# Editing a minibinder against a DUF3768 protein

The target was a DUF3768 domain-containing protein from Alphaproteobacteria.

Target sequence: MNDAAKIAILNDRARQTFMDCRVVITQGIQSLGETATAEILSAVQSFDAFTADNDPYGEHDFGKIIYAGTDVFWKWDYYDLDFTMHSPDPTDTTVTARVLTIMLAEEY

Starting binder sequence: MRLMEVLMVLVDDDDTAEAVRERARAGLRELGEQDDPDDYGVLFRYEDGSLDLVQLTEAQLEAVEPIIFPVQ

Computed backbone of the complex, before any changes:
């Protein structure tokens, strides 16, 4: 299995469970209220609309959802365990801290 | 940009979110009225798939950790 496929599996698992990662949302998302925020979080967890155009490397590291007419982006970033630089190997969870950021498209 | 960290907790008891809210409320009374921002959201997922989000300050999160993470 190539590195992109390994990354996609790790990203999908973490996104679908919010386990083994940090999940953060922006103030724009929060301002929509608790109900909208929970529904957005659920929609991000269930996202599966990857295409060659929006996911050209097959890593499943970015996506867009639409909530009540509002465009929402989510994006993975990979850090070393100390959060000082990029992960040395995003396929290796023992050296990678995964951060999922969920934001309004206008905040990107 | 201020970010809220989201923690997901799988629970089998529908009362868990209310217990967290009650403990967080008690913690506010103990700390007095502080104008701290809510830096955390705890997303409870129940067995039926329903969700409940509770927004907490850092101090409130520390107060409710025994309810959320009772092991260790």

All structures and outcomes described here came from model predictions, and none was measured in an experiment.

## Trial 1: L51I

L51I replaced a leucine on the binder's third strand that rested against target S42. The variant came out about level with the starting design in the prediction and was not kept. The isoleucine touched target A38 instead, suggesting that either of these similar hydrophobic side chains could find a place along the target helix.

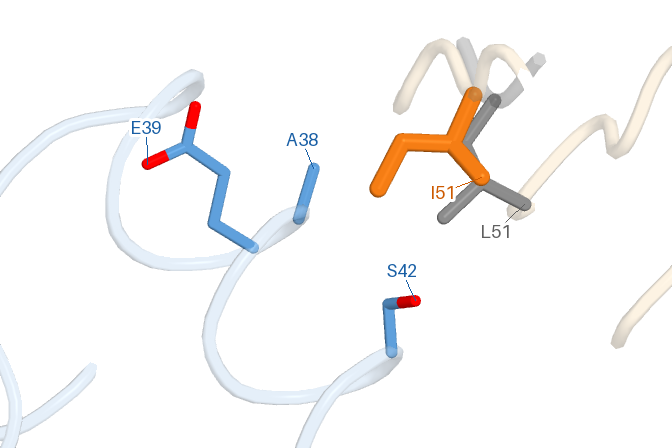
L51I near target A38, E39 and S42, with the old side chain in gray, the new one in orange and target residues in blue. In every panel, a dashed line is a polar contact in that particular model; some don't hold up in repeat predictions, and the text doesn't count them.

## Trial 2: E5R/L43W

E5R reversed the charge of a first-strand residue that formed a salt bridge with target R22, while L43W enlarged a second-strand leucine lying against target F18 and L41. The pair underperformed in silico and was dropped. The model could not place this variant reliably on the target. Repulsion between arginines or crowding by tryptophan could have been responsible, but the trial did not separate them.

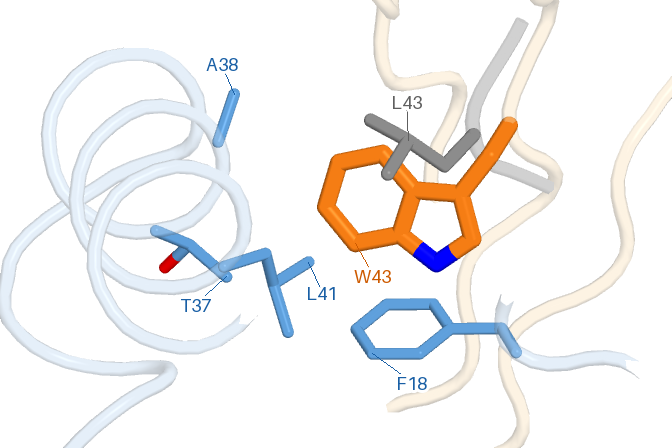
L43W, overlaid on the earlier design's pose, with target F18, T37, A38 and L41.

## Trial 3: D38P/Q72N

D38P/Q72N changed two binder loop residues: D38 only grazed target Q30, and the terminal Q72 had no consistent partner on the target. Together, the edits were predicted to stabilize the complex, and the variant became the best design so far.

The contacts did not explain the gain, since P38 still only brushed Q30 and N72 found no lasting partner. Proline may have stiffened its loop, though neither edit could be credited alone.

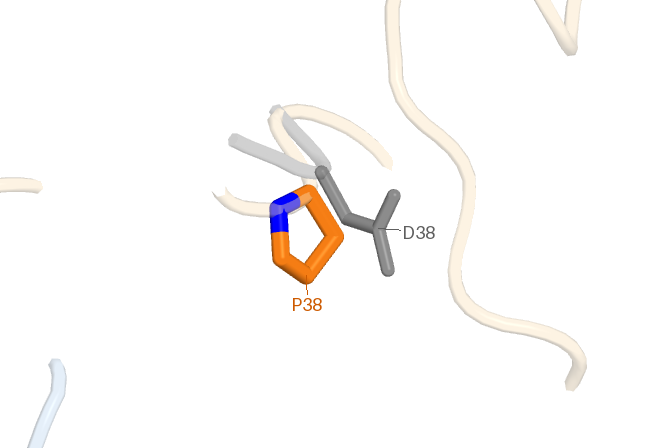
D38P, with no target residue close enough to be drawn.

## Trial 4: L43M

L43M put methionine in place of the second-strand leucine, which now touched target F18, A38 and L41. It came out behind in the prediction, so leucine stayed. Methionine still reached F18 and L41 but lost A38, and binder M8 lost contact with target T17. The branched leucine probably fitted this hydrophobic patch better than a flexible, unbranched chain.

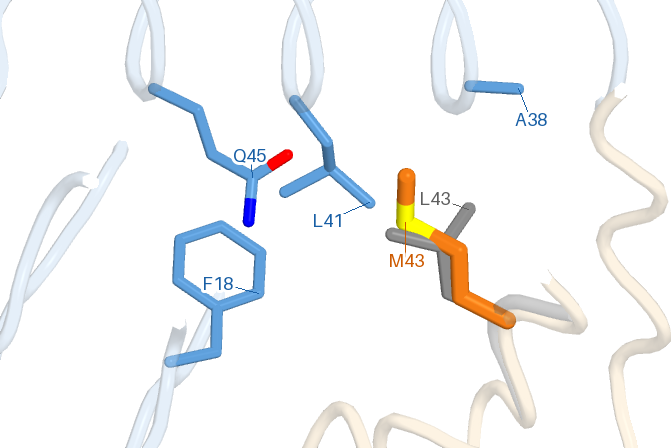
L43M beside target F18, A38, L41 and Q45.

## Trial 5: L53D

On the third strand, L53D introduced a negative charge where leucine had leaned on target T37. The edit was predicted to destabilize the complex severely and was discarded. No dependable binding arrangement emerged. Aspartate probably gave up hydrophobic contact while bringing in a charge that was costly to shield from water.

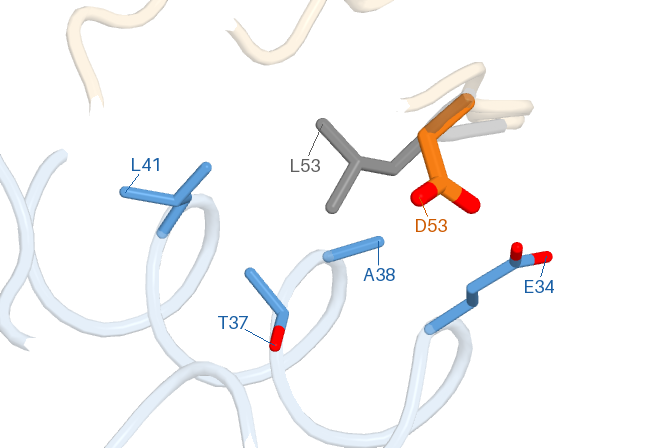
L53D with target E34, T37, A38 and L41.

## Trial 6: R2T

R2T shortened an arginine in the binder's opening loop that only skimmed target I25, T26, Q27 and Q30. The variant fell far behind in the prediction and was set aside. Its position on the target became uncertain, a result that arginine's faint contacts did not explain. Threonine branches right next to the backbone, which may have disfavored the shape this loop needed.

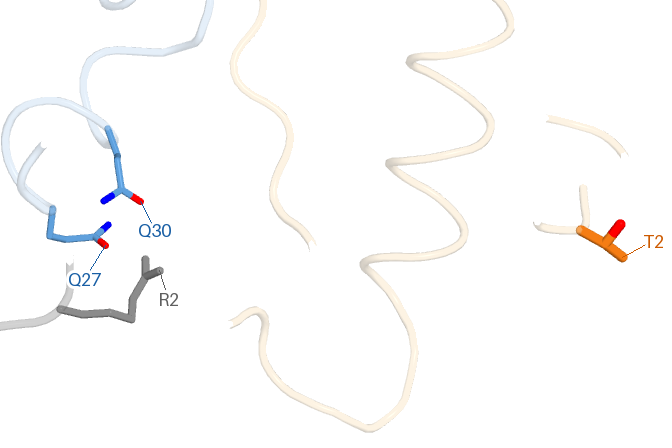
R2T, superimposed on the earlier design's pose, near target Q27 and Q30.

## Trial 7: M1N/E5Y

M1N/E5Y altered the binder's first residue, which lay against target T26, and the first-strand glutamate, by now only loosely touching target R22, V23 and V24. In silico, the pair underperformed by a wide margin, and neither edit was retained. The model found no convincing way to dock it. Losing methionine's nonpolar contact or adding a bulky ring beside the target strand might each have hurt.

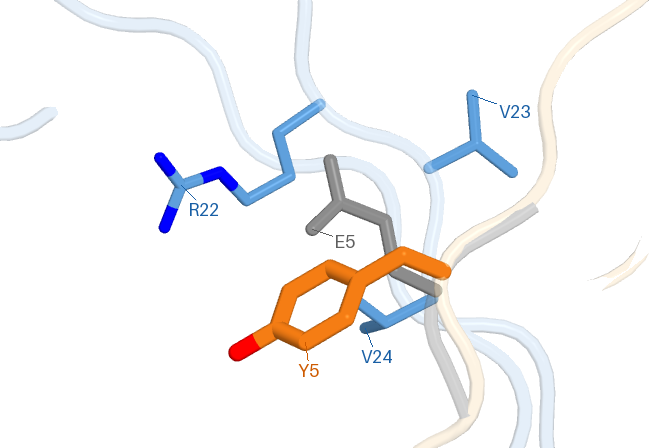
E5Y alongside target R22, V23 and V24.

## Trial 8: R2G

R2G removed the side chain of the loop arginine that brushed target I25, T26, Q27 and Q30. Predicted stability was essentially unchanged, and the best design so far kept its arginine.

Glycine made a hydrogen bond involving the backbone with target Q30. Binder E5 also gained contact with target R22, while binder M1 lost target T26. The arginine side chain thus seemed dispensable, so threonine's earlier penalty more likely came from something threonine introduced.

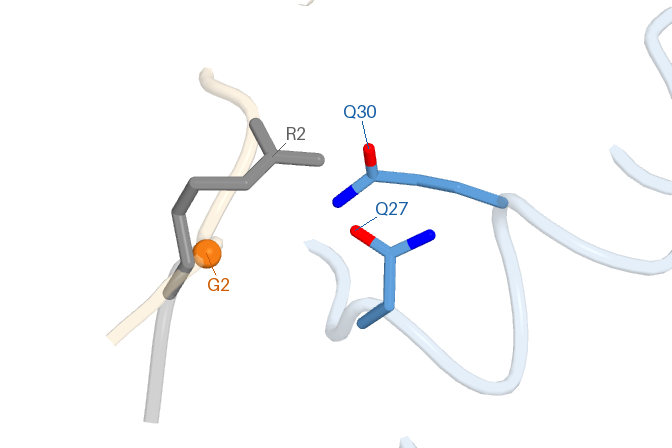
R2G next to target Q27 and Q30.

## Trial 9: M8K/L53F

M8K placed a charge on the first strand, where methionine met target T17 and F18, and L53F enlarged the third-strand leucine touching target T37. The combination was predicted to destabilize the complex greatly and went no further. With no trustworthy placement, the cause remained open: lysine may have been a poor neighbor for F18, or phenylalanine too large to sit against the helix.

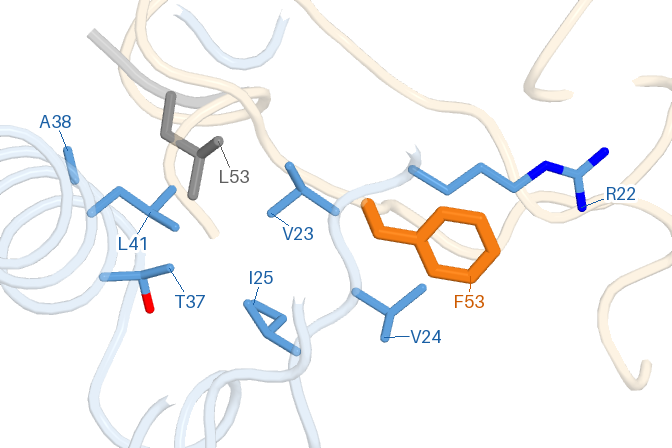
L53F, laid onto the earlier design's pose, with target residues including V23, I25, T37, A38 and L41.

## Trial 10: M1Y/L3N

M1Y/L3N changed loop residue M1, which touched target T26, and first-strand residue L3, which covered target V24 and T26. This variant came out behind in the prediction and was dropped. Its binding geometry was unresolved. Polar asparagine plausibly made a poor substitute for leucine beside V24, although the tyrosine could also have contributed.

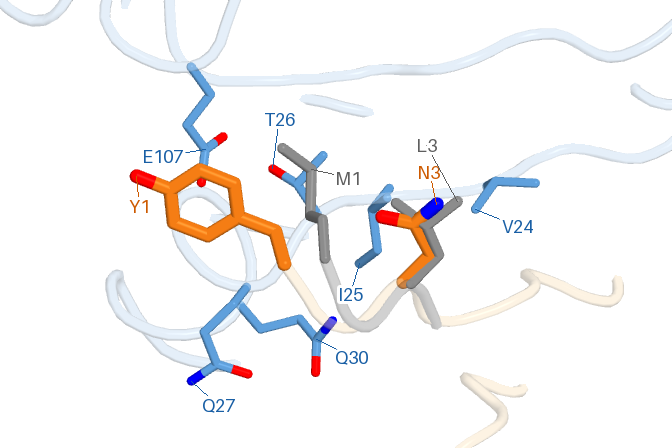
M1Y/L3N with target V24, I25, T26, Q27, Q30 and E107.

## Trial 11: R21Y/L53K

R21Y replaced an arginine in the binder's first helix that had no persistent target contact, and L53K replaced the leucine resting on target T37. The pair underperformed heavily in silico and was rejected. The model could not settle on a bound arrangement. As with L53D, a charge at this hydrophobic position was a likely culprit, but an effect of R21Y could not be excluded.

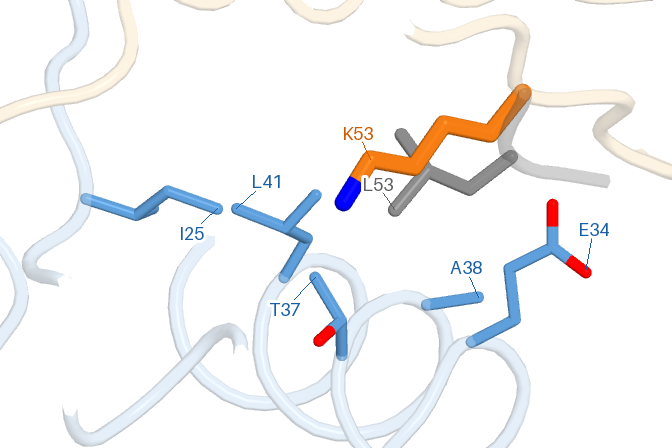
L53K among target I25, E34, T37, A38 and L41.

## Trial 12: M4K/R21Q

M4K/R21Q combined another change at that helix arginine with one on the first strand. There, binder M4 shared a backbone hydrogen bond with target I25 and nestled against I25 and Q30. The prediction put the variant far behind, and it was not carried forward. Its location on the target was again unclear. Lysine's charge may have been unwelcome beside the nonpolar I25, though the two edits were not tested separately.

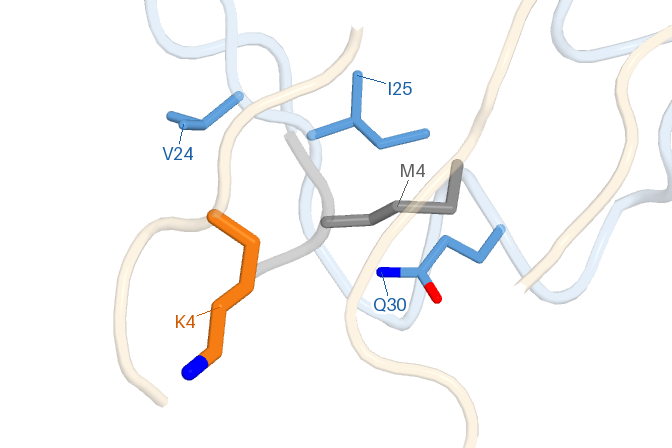
M4K, overlaid on the earlier design's pose, with target V24, I25 and Q30.

## Trial 13: Q55F

Q55F put an aromatic ring on the third strand, where glutamine had touched target E34. It outperformed the best design so far in silico and took its place.

Phenylalanine spread over target G33, E34 and T37, with a backbone hydrogen bond to E34. Binder L53 gained target A38, while binder V6 and M8 lost target F18 and T17, respectively. Because glycine has no side chain, G33 probably left an open surface that a flat ring could cover.

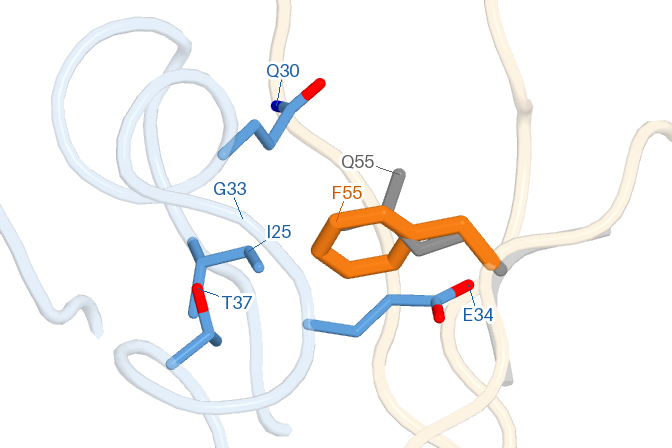
Q55F with target I25, Q30, G33, E34 and T37.

## Trial 14: M4L

M4L replaced the first-strand methionine that sat against target I25 and Q30 and paired with the I25 backbone. The edit was predicted to stabilize the complex substantially, and it joined D38P, Q72N and Q55F in the best design so far.

Leucine kept the same partners and hydrogen bond, and binder P38 now settled against target Q30. Those contacts alone hardly explained so large a gain. Leucine may have filled the space more snugly, with less flexibility to lose on binding.

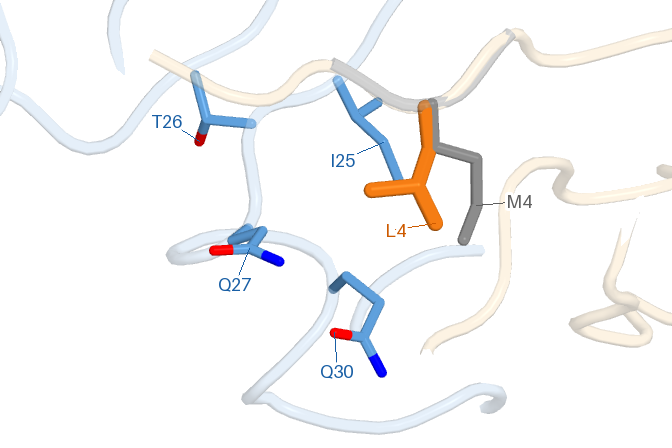
M4L beside target I25, T26, Q27 and Q30.

## Trial 15: L4V

L4V shortened the new leucine, which contacted target I25 and Q30. Valine underperformed in silico, so leucine remained. Both partners and the backbone bond to I25 survived, and binder R2 even gained a hydrogen bond to target Q27. The difference probably lay in the quality of fit, with valine filling less of the available space.

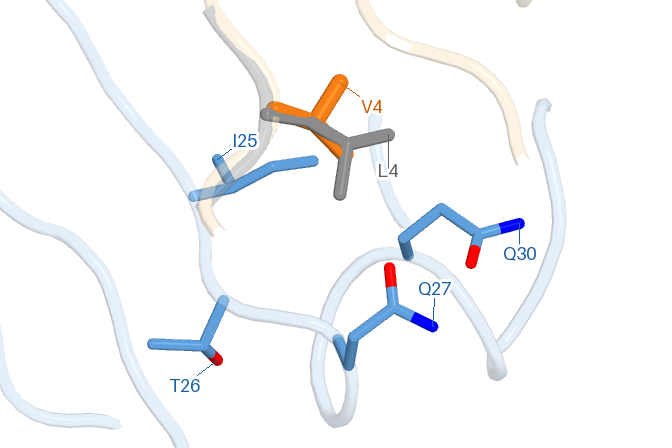
L4V near target I25, T26, Q27 and Q30.

## Trial 16: F55L

F55L substituted leucine for the third-strand phenylalanine, which now covered target Q30, G33, E34 and T37 and had a backbone hydrogen bond to E34. It came out far behind in the prediction and was discarded. The model no longer positioned the binder with any certainty. Hydrophobicity alone appeared insufficient here, perhaps because leucine lacked the ring's reach and flat face.

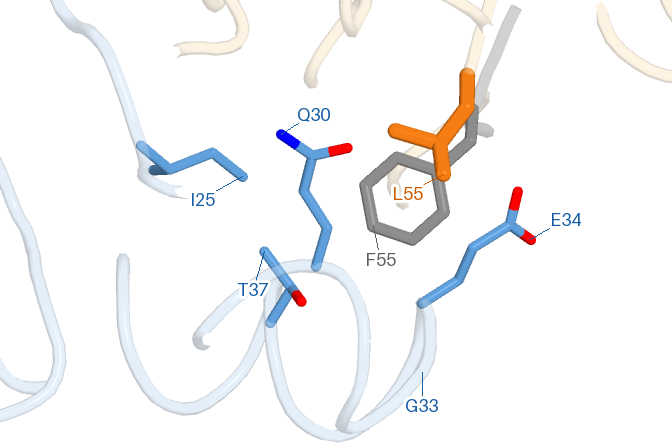
F55L among target I25, Q30, G33, E34 and T37.

## Trial 17: R2K

R2K kept a positive charge in the opening loop, where arginine now lay against target Q27 and the two backbones shared a hydrogen bond. Lysine performed about equally in silico and was not adopted. It still touched Q27 but lacked that bond, and binder M1 lost contact with target E107. Neither interaction seemed essential.

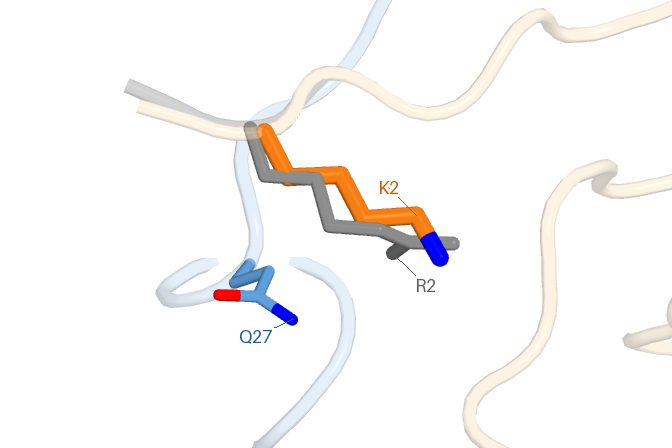
R2K next to target Q27.

## Trial 18: F55Y

F55Y added a hydroxyl to the binder ring spanning target Q30, G33, E34 and T37. This was predicted to destabilize the complex sharply, and phenylalanine stayed.

Tyrosine touched E34 and hydrogen-bonded to T37, but no longer covered Q30 or G33. Binder M1 and P38 also lost target E107 and Q30, respectively. Accommodating the hydroxyl probably displaced the ring, at a cost that the new hydrogen bond did not repay.

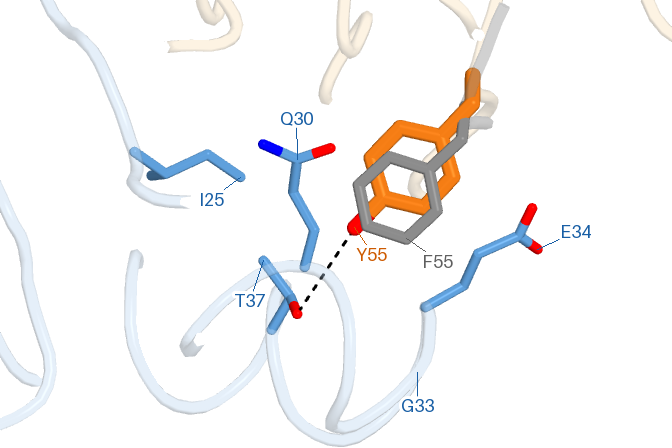
F55Y with target I25, Q30, G33, E34 and T37.

## Trial 19: L3E/L4H

L3E/L4H changed neighboring first-strand leucines. Binder L3 rested on target V24 and T26, while L4 met target I25 and Q30 and bonded to the I25 backbone. The pair underperformed drastically in silico and was dropped. No reliable complex emerged, plausibly because charged and polar side chains removed the nonpolar contacts supporting the strand pairing. Each edit's share was unknown.

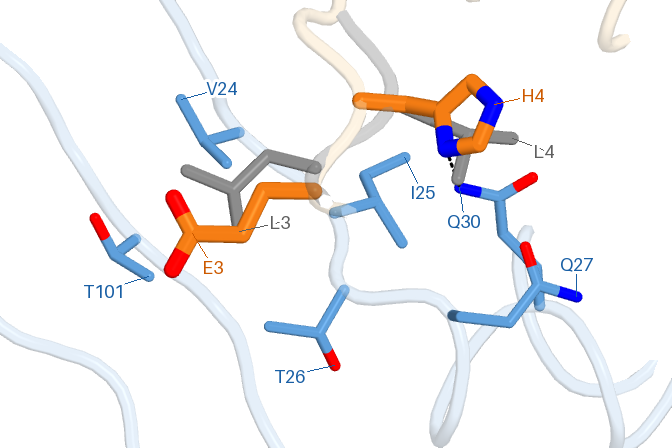
L3E/L4H with target V24, I25, T26, Q27, Q30 and T101.

## The final design: M4L/D38P/Q55F/Q72N

The overall best was the design from trial 14, which came out far ahead of the start in the prediction and had a confidently modelled interface.

Final binder sequence: MRLLEVLMVLVDDDDTAEAVRERARAGLRELGEQDDPPDYGVLFRYEDGSLDLVFLTEAQLEAVEPIIFPVN

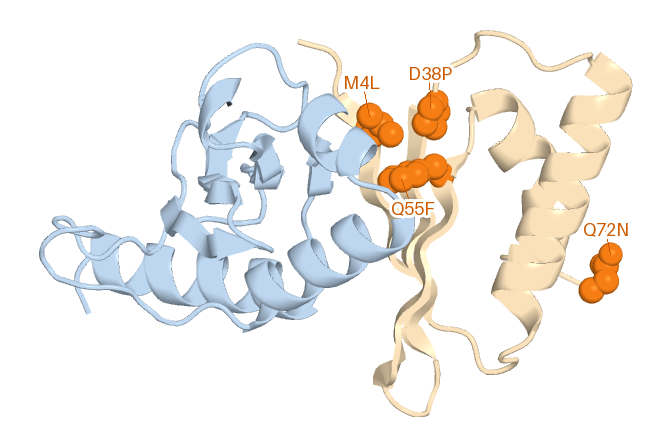
The whole final complex, with the target in pale blue, the binder in pale orange and the side chains that differ from the start as orange spheres.

## What this target wants from a binder

The predictions favored a binder strand paired with the target's strand, through backbone hydrogen bonds from binder L4 to target I25 and from binder V6 to target V23. Nonpolar side chains surrounded this pairing, and at position 4 leucine did better than methionine or valine. Binder M1, L3 and M8 added contacts around target T26, V24 and F18. Variants with polar or charged residues at binder positions 1, 3, 4 or 8 fell behind, although all carried a second edit.

Along the target's helical surface, the predictions favored closely fitting hydrophobic residues: leucine at binder position 43 against target F18 and L41, leucine at 53 against target E34, T37 and A38, and phenylalanine at 55 over target G33 and its neighbors. Binder R21 formed a salt bridge with target E34 in the final model, but its value was never isolated. Binder position 51 accepted leucine or isoleucine, and position 2 accepted arginine, lysine or glycine.

The clearest choices to avoid in the binder, according to the predictions, were threonine at 2, methionine at 43, aspartate and probably any charge at 53, and leucine or tyrosine in place of F55.